Side-chain substitutions in a nanobody against a DUF86 protein

The starting design is a nanobody of 118 residues, set against a largely helical face of its target, a DUF86 domain-containing protein from Burkholderiaceae. All structures and binding outcomes described here are computed predictions, not measurements.

Target sequence: MPTAGERCEHVLEAIDRISAYVNGSDEQAFLQNDVLRDACYYRFVVIGEAADCLCRDCSNEISQLRGQHPGLAMGLSFAHKLRTRLAHIYHHVDPTIVWATIQKDLPQLRADIIALRSLLP

Starting nanobody sequence: EVQLVESGGGLVQPGGSLTLSCAASGFTFSLAIMAWYRQAPGKKRELVAGVNSVDLTLYMDSVKGRFTISRDNAKNSVYLQMNSLRAEDTAVYYCAATVARRGSQTYWGQGTLVTVSS

Predicted starting complex, target first:
């Protein structure tokens, strides 16, 4: 089973892959490109799975970071929620929500995960 | 100046309902994660429900199916509809706004008391 530190690395790698995939794209290009969306969706599944495990396994470290990274706990929970929605075949996620998550939420999650990683072996 | 003003708390019987409201100003509301937290006497403040900038929601397990968080970006407001209230829901409820910029910053309201009692 991956360590908590390895799960942080999985999140960071997945975020960076999403950033690379969408580099140079706008929202309309994202909405019209099924292959791009599928690639991003898979990375969100990776992020959400790791996020769920980090919530369970790193509660002390997340609590230590509340002063400087107060959004980390909620960011992990939202990542897991998005993964859960993407995994359900009969509950399609609106791709505009995914695009907005990439643009608005992933940069902060990345910074918060770097801080969490620094507290782990 | 950031302001979060809660309202709607009060005394309610078990099984009853309340709607909490939070009016926000002084920040870009549509970009914030909005949340309700609660703190019972002698307990740590705990997340009750959150809604992010893209209307994804989350709830603590004990309130799922009973509470609904929603936001209205046009009114800079977030709401918590609380149904089927139980004595364990008694707490001071706080509105919180987290703005994700260079290490998150969270702003808090002063809180509104919800008492569930016969």
């Amino acid at each position: 089973m991956p360590t908590a530190g390895e799960r942080c690395e999985h999140v960071l790698e997945a975020i960076d892959r999403i950033s690379a995939y969408v580099n140079g794209s706008d929202e309309q290009a994202f909405l019209q490109n099924d292959v791009l969306r599928d690639a991003c969706y898979y990375r969100f599944v990776v992020i959400g799975e790791a996020a769920d495990c980090l919530c369970r396994d790193c509660s002390n470290e997340i609590s230590q970071l509340r002063g400087q990274h107060p959004g980390l706990a909620m960011g992990l929970s939202f990542a897991h929620k998005l993964r859960t929605r993407l995994a359900h075949i009969y509950h399609h996620v609106d791709p505009t929500i995914v695009w907005a998550t990439i643009q608005k939420d992933l940069p902060q999650l990345r910074a918060d995960i770097i801080a969490l990683r620094s507290l782990l072996p | 100046e950031v302001q979060l003003v809660e309202s709607g708390g009060g005394l309610v019987q078990p099984g009853g309902s309340l709607t909490l409201s939070c009016a926000a100003s002084g920040f870009t509301f549509s970009l914030a994660i909005m949340a309700w937290y609660r703190q019972a006497p002698g307990k740590k403040r705990e997340l009750v429900a959150g809604v992010n900038s893209v209307d994804l929601t989350l709830y603590m397990d004990s309130v799922k199916g009973r509470f609904t968080i929603s936001r209205d970006n046009a009114k800079n407001s977030v709401y918590l509809q609380m149904n089927s209230l139980r004595a364990e829901d008694t707490a001071v409820y706080y509105c919180a706004a987290t703005v994700a910029r260079r290490g998150s910053q969270t702003y808090w309201g002063q809180g509104t008391l919800v008492t569930v009692s016969s």

Residues are numbered sequentially along each chain, not by an antibody scheme. All three of the nanobody's binding loops, CDR1 to CDR3, reach the target. Ile33 and Ala35 of CDR1 join framework Leu47 around target Met74, while binder Leu31 rests against target Lys104. In CDR2, Asn52, Leu56 and Leu58 gather around target Phe78, and Val54 meets target Ile97 and Ala100. In CDR3, the backbone of Gly103 hydrogen-bonds to target Gln108, and Thr106 lies against target Pro70. Each step begins from the best design so far.

1. The predicted effect of changing leucine 56 to glutamate on binding is negative. In CDR2, Leu56 lies against target Phe78 and Arg85. Glutamate could in principle pair with the arginine, but the variant cannot be placed reliably on the target. In this arrangement, the nonpolar contact may be worth more than a possible charge pair. Leucine stays.

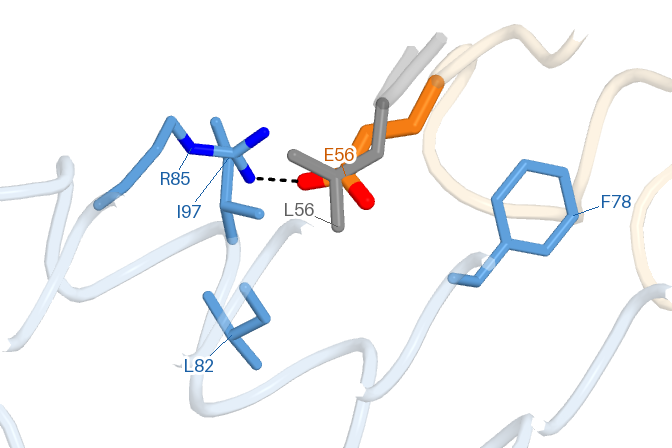
Leucine 56 to glutamate, with the old side chain in gray, the new one in orange, and target Phe78, Leu82, Arg85 and Ile97 in blue. Here and below, any dashes link polar atoms that lie close in one sampled model; the discussion ignores those that don't recur across predictions.

2. Effect on affinity, leucine 56 to isoleucine: none expected. Isoleucine keeps the contact with target Phe78 and exchanges Arg85 for Lys81 and Leu82, while binder Leu58 loses touch with target Ser77. A nonpolar side chain of the same size seems to serve about equally well, and the starting design remains the best so far.

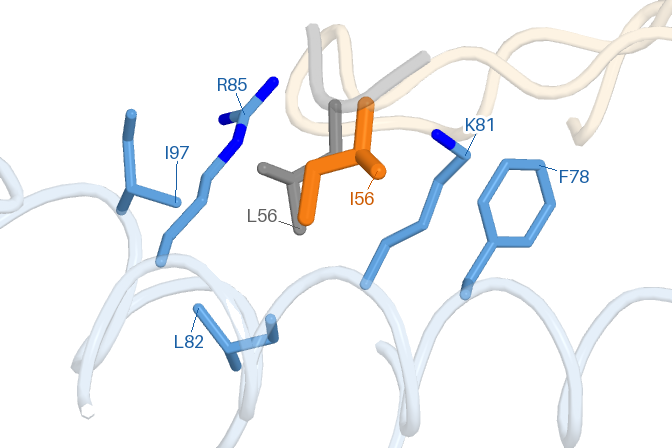
Leucine 56 to isoleucine, beside target Phe78, Lys81, Leu82 and Arg85.

3. Under alanine 35 to valine together with arginine 102 to leucine, predicted affinity for the target goes down. Ala35 in CDR1 touches target Met74, whereas Arg102 in CDR3 has no lasting partner. The variant has no dependable placement, and the loss cannot be assigned to either substitution. Neither is kept.

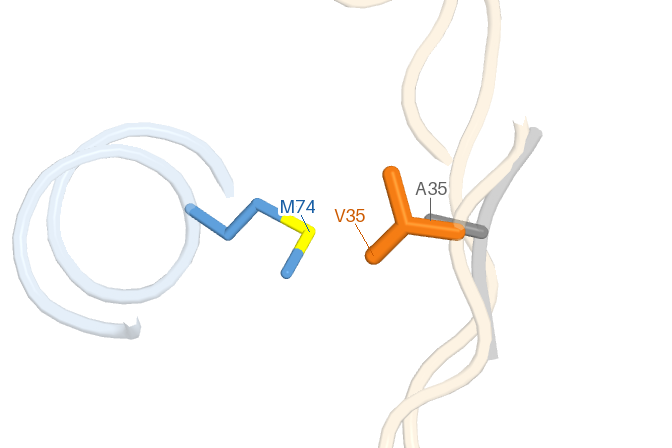
Alanine 35 to valine, overlaid on the earlier pose near target Met74.

4. The modelled effect of leucine 56 to isoleucine with serine 104 to isoleucine on binding is negative. Ser104 in CDR3 lightly brushes target Gln68, Pro70, Gly71, Gln108 and Asp112, and the variant's position is uncertain. Since Ile56 alone is neutral, the likely cause is Ile104, whose branched hydrocarbon may fit this partly polar patch poorly. The pair is dropped.

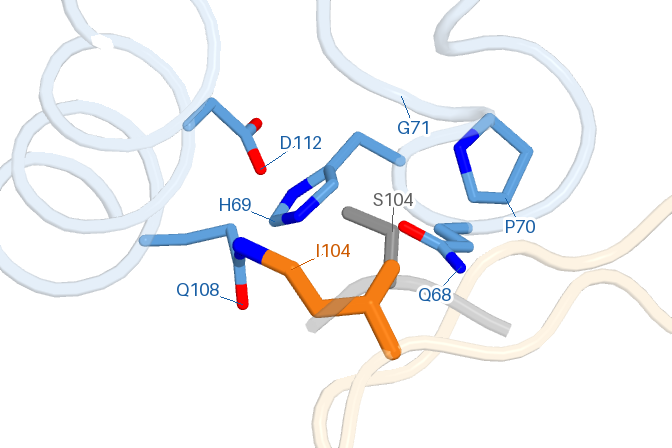
Serine 104 to isoleucine, among target Gln68, Pro70, Gly71, Gln108 and Asp112.

5. For threonine 98 to arginine, the expected effect on affinity is detrimental. Thr98 in CDR3 just reaches target Gly71 and Met74. With arginine, no clear binding mode emerges, perhaps because a long, charged side chain finds neither room nor an opposite charge in these residues. Threonine is retained.

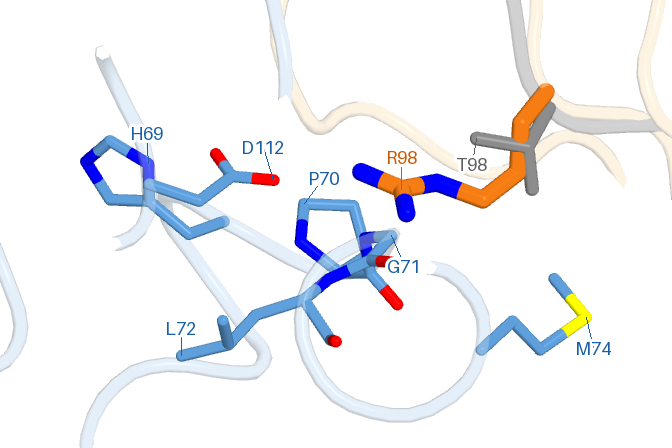
Threonine 98 to arginine, overlaid on the earlier pose near target Pro70, Gly71, Met74 and Asp112.

6. Under leucine 56 to threonine, computed affinity goes down. Threonine branches as isoleucine does, but it is smaller and carries a hydroxyl, so it probably covers target Phe78 less well. The variant yields no trustworthy complex in which to check this, and the starting design stands.

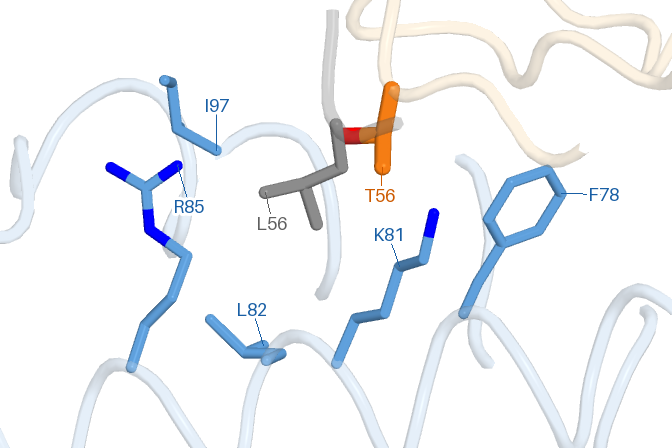
Leucine 56 to threonine, beside target Phe78, Lys81, Leu82 and Arg85.

7. The predicted effect of glycine 50 to valine with valine 54 to methionine on binding is strongly negative. Both lie in CDR2, where Gly50 grazes target Phe78 and Val54 sits against target Ile97 and Ala100. Either enlargement could crowd the interface, but the variant has no settled position and the two effects cannot be separated. Both are discarded.

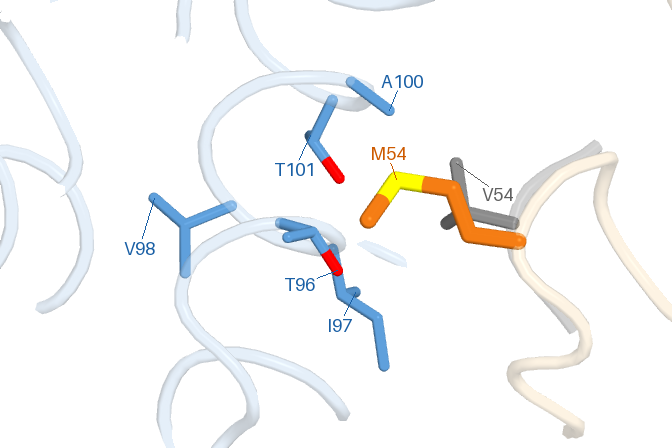
Valine 54 to methionine, overlaid on the earlier pose near target Ile97, Ala100 and Thr101.

8. For leucine 31 to tryptophan with alanine 100 to tyrosine, the expected effect on affinity is beneficial. In CDR1, Trp31 rests against target Lys104 as leucine does. In CDR3, Tyr100 lies firmly against target Gln108, which alanine scarcely reaches. Broad aromatic rings plausibly offer more surface to the lysine's hydrocarbon chain and the glutamine's flat amide, although this step does not show which matters more. Both are carried forward in the new best design so far.

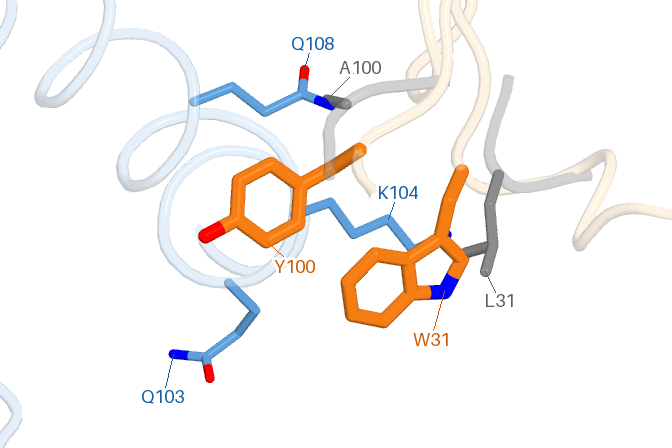
Leucine 31 to tryptophan and alanine 100 to tyrosine, with target Gln103, Lys104 and Gln108.

9. Under leucine 56 to glutamate, now alongside Trp31 and Tyr100, predicted affinity goes down sharply. Leu56 here touches target Leu82 as well as Phe78 and Arg85, and the variant cannot be positioned with any assurance. Placing a charge against this largely nonpolar patch is probably costly, and leucine is kept.

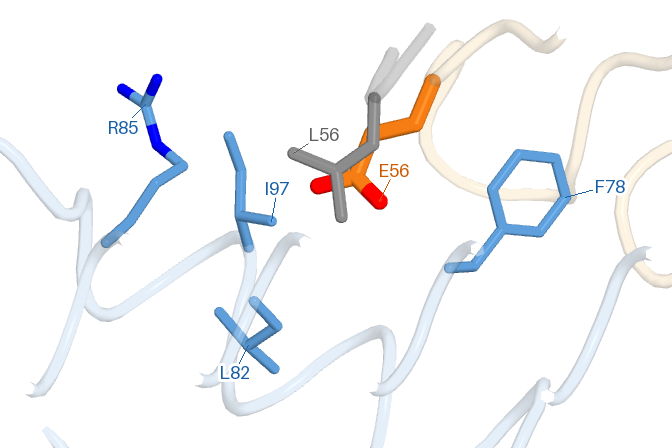
Leucine 56 to glutamate, with target Phe78, Leu82, Arg85 and Ile97.

10. The computed effect of asparagine 52 to phenylalanine with serine 104 to phenylalanine on binding is strongly negative. Asn52 in CDR2 already abuts target Phe78, and Ser104 in CDR3 now abuts target Pro70. There may be no space for a large ring at one or both sites, though the variant gives no reliable structure to show which. Neither substitution is adopted.

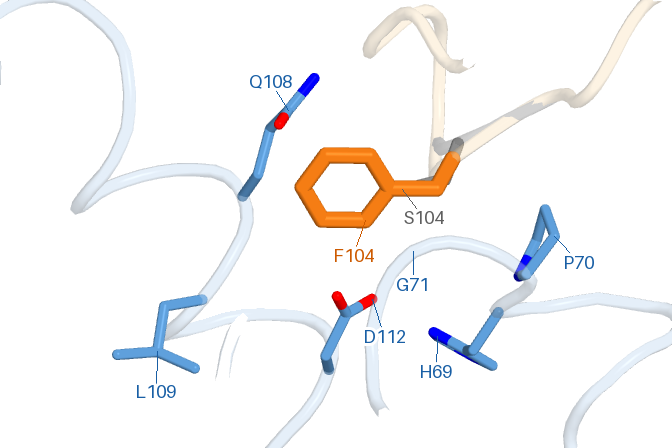
Serine 104 to phenylalanine, overlaid on the earlier pose near target Pro70, Gly71, Gln108 and Asp112.

11. For alanine 35 to valine alone, the expected effect on affinity is highly beneficial. The nanobody shifts on the target: where Ala35 meets target Met74, Val35 lightly touches Pro70 and Gly71. Framework Tyr37 gains contact with target Arg66 and Pro70 and hydrogen-bonds to the proline's backbone. In exchange, binder Ile33, Leu56 and Ser104 part from target Phe78, Leu82 and Pro70, respectively. The gain seems to come more from the new seating than from valine's own contacts. The loss in step 3 may therefore reflect Leu102 or the absence of Trp31 and Tyr100. Val35 is carried forward.

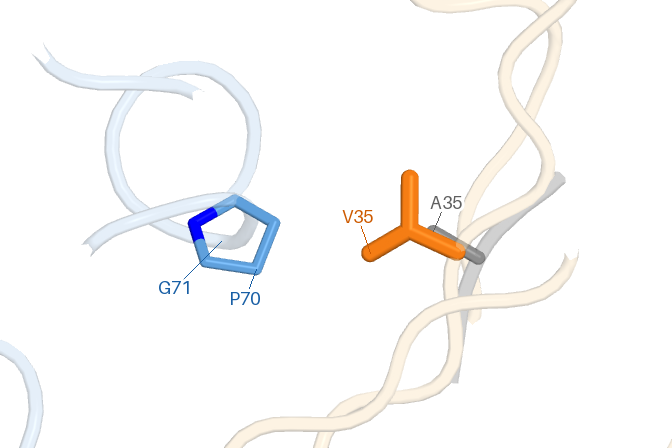
Alanine 35 to valine near target Pro70 and Gly71, with the old binder overlaid on the new pose.

12. Under glycine 50 to arginine, modelled affinity goes down steeply. Gly50 in CDR2 makes only glancing contact with target Met74. The variant adopts a different pose, in which Arg50 forms a salt bridge with target Glu27, outside the previous site. The long side chain probably cannot fit the existing interface, and the new charge pair does not appear to compensate. Glycine stays.

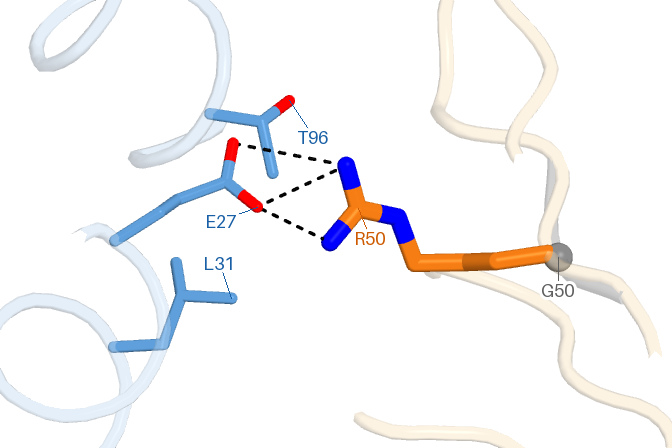
Glycine 50 to arginine near target Glu27, Leu31 and Thr96, with the old binder overlaid on the new pose.

13. The predicted effect of asparagine 52 to aspartate on binding is strongly negative. Binder Asn52 now lies against target Asp105. Aspartate has almost the same shape as asparagine but is negatively charged, so repulsion is a likely reason that the variant finds no definite placement. Asparagine is retained.

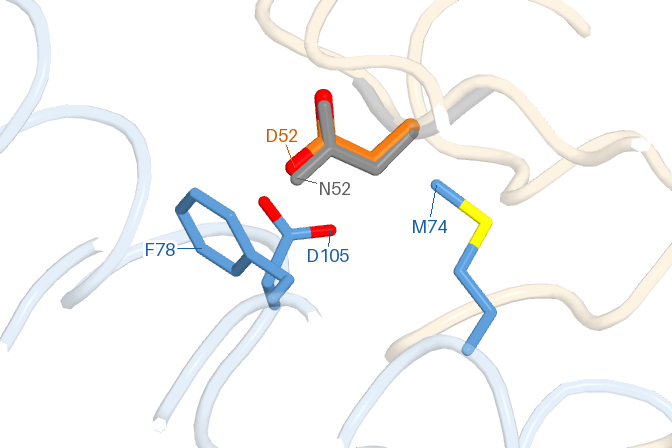
Asparagine 52 to aspartate, overlaid on the earlier pose near target Met74, Phe78 and Asp105.

14. For leucine 56 to glutamate, with Val35 now present, the expected effect on affinity is beneficial. Glu56 preserves leucine's contact with target Phe78 and adds a salt bridge to Arg85. Binder Val54 also gains contact with target Phe78, as does binder Leu58 with target Ala73, and the backbone of Tyr100 hydrogen-bonds to target Gln108. The contrast with steps 1 and 9 suggests that the shifted pose lets the carboxylate reach the arginine while the side chain's carbons still cover the ring. Glu56 joins the best design so far.

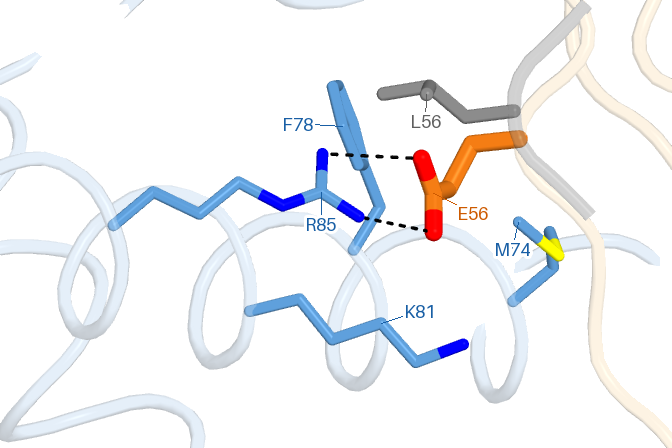
Leucine 56 to glutamate, with target Met74, Phe78, Lys81 and Arg85.

15. Under isoleucine 33 to phenylalanine, predicted affinity goes down. In CDR1, the ring keeps isoleucine's contact with target Met74 and extends to Gly71 and Asp105. However, binder Asn52 loses target Met74, binder Leu58 loses target Ala73, and binder Thr98 gives up its hydrogen bond to target Gln108. The larger residue seems to gain contacts at its neighbors' expense, and isoleucine stays.

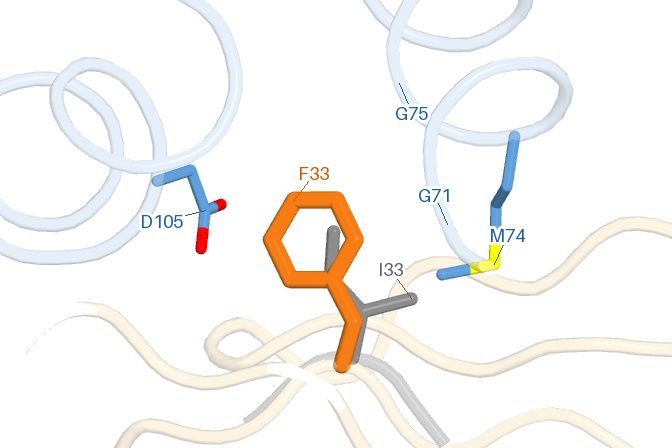
Isoleucine 33 to phenylalanine, among target Gly71, Met74, Gly75 and Asp105.

16. The computed effect of valine 54 to lysine with threonine 106 to valine on binding is strongly negative. Val54 in CDR2 sits against nonpolar target Phe78 and Ile97. Thr106 in CDR3 touches target Gln68 and Pro70 and hydrogen-bonds to the Gln68 backbone. Lysine brings charge to the first site, and valine removes the hydroxyl from the second. Either could explain why the variant lacks a well-defined pose, and neither is kept.

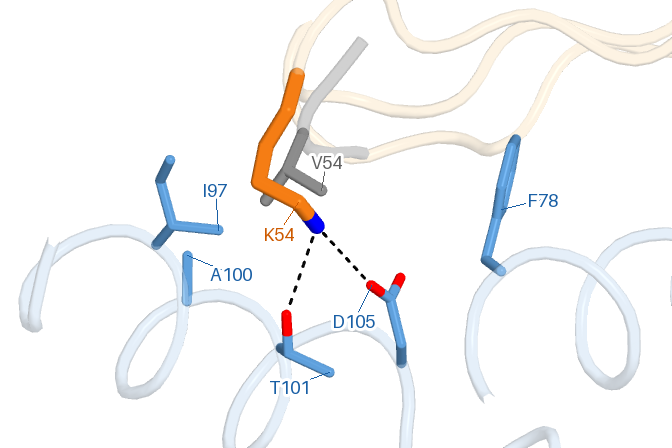
Valine 54 to lysine, near target Phe78, Ile97, Ala100 and Asp105.

17. For tyrosine 100 to glycine, the expected effect on affinity is detrimental. Tyr100 spreads over target Pro107, Gln108 and Ala111, with its backbone hydrogen-bonded to Gln108, whereas glycine only skims Pro107 and Gln108. Binder Ile33 gains contact with target Gln108, but Thr98 loses its hydrogen bond there and Leu58 parts from target Ala73. The tyrosine probably both covers the helix and steadies CDR3. It is retained.

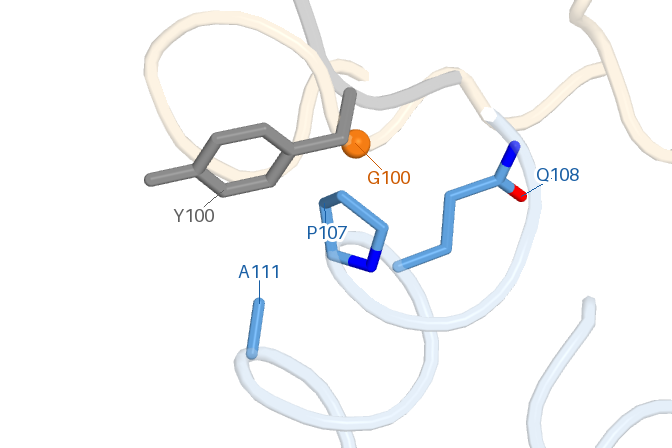
Tyrosine 100 to glycine, with target Pro107, Gln108 and Ala111.

18. Under tryptophan 31 to glycine together with glutamate 56 to leucine, predicted affinity goes down sharply. The pair removes the ring against target Lys104 and the charge that pairs with target Arg85, leaving no reliable model of the complex. Step 14 already shows leucine to be less favorable in this setting, and the larger drop here suggests that losing Trp31 adds to the cost. Both substitutions are set aside.

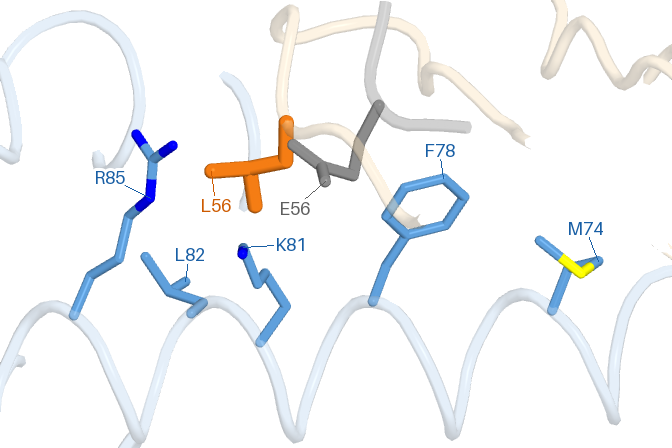
Glutamate 56 to leucine, beside target Met74, Phe78, Lys81 and Arg85.

The best design overall is the one from step 14, with predicted binding far better than that of the start. It carries leucine 31 to tryptophan, alanine 35 to valine, leucine 56 to glutamate and alanine 100 to tyrosine, and its interface is modelled with confidence.

Final nanobody sequence: EVQLVESGGGLVQPGGSLTLSCAASGFTFSWAIMVWYRQAPGKKRELVAGVNSVDETLYMDSVKGRFTISRDNAKNSVYLQMNSLRAEDTAVYYCAATVYRRGSQTYWGQGTLVTVSS

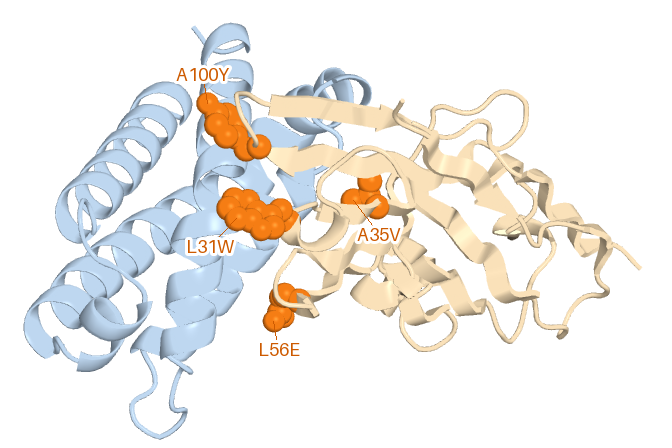
The whole final complex, with the target in pale blue, the binder in pale orange, and the side chains that differ from the start as orange spheres.

For this target, the predictions favor a binder with modestly sized side chains at the center of the interface. Binder Ile33, Asn52 and Leu58 cover target Met74, and nonpolar Val54 meets target Phe78 and Ile97. Valine at binder position 35 supports a seating in which it joins Tyr37, Thr98, Thr106 and Trp108 around target Pro70. Hydrogen bonds accompany this fit, running from binder Tyr37, Thr106 and Trp108 to the target backbone, and from binder Thr98, Ser104 and the Tyr100 backbone to target Gln108. Aromatic rings are favored at binder position 100, over target Pro107, Gln108 and Ala111, and probably at position 31, against target Lys104. Position 56 suits leucine or isoleucine in the original pose, and favors glutamate, paired with target Arg85, only after the shift.

The predictions disfavor arginine at binder positions 50 and 98, phenylalanine at 33, and a negative charge at 52 beside target Asp105. Bulky nonpolar residues at 104 and long or charged ones at 54 also look unfavorable, although that evidence comes only from paired substitutions.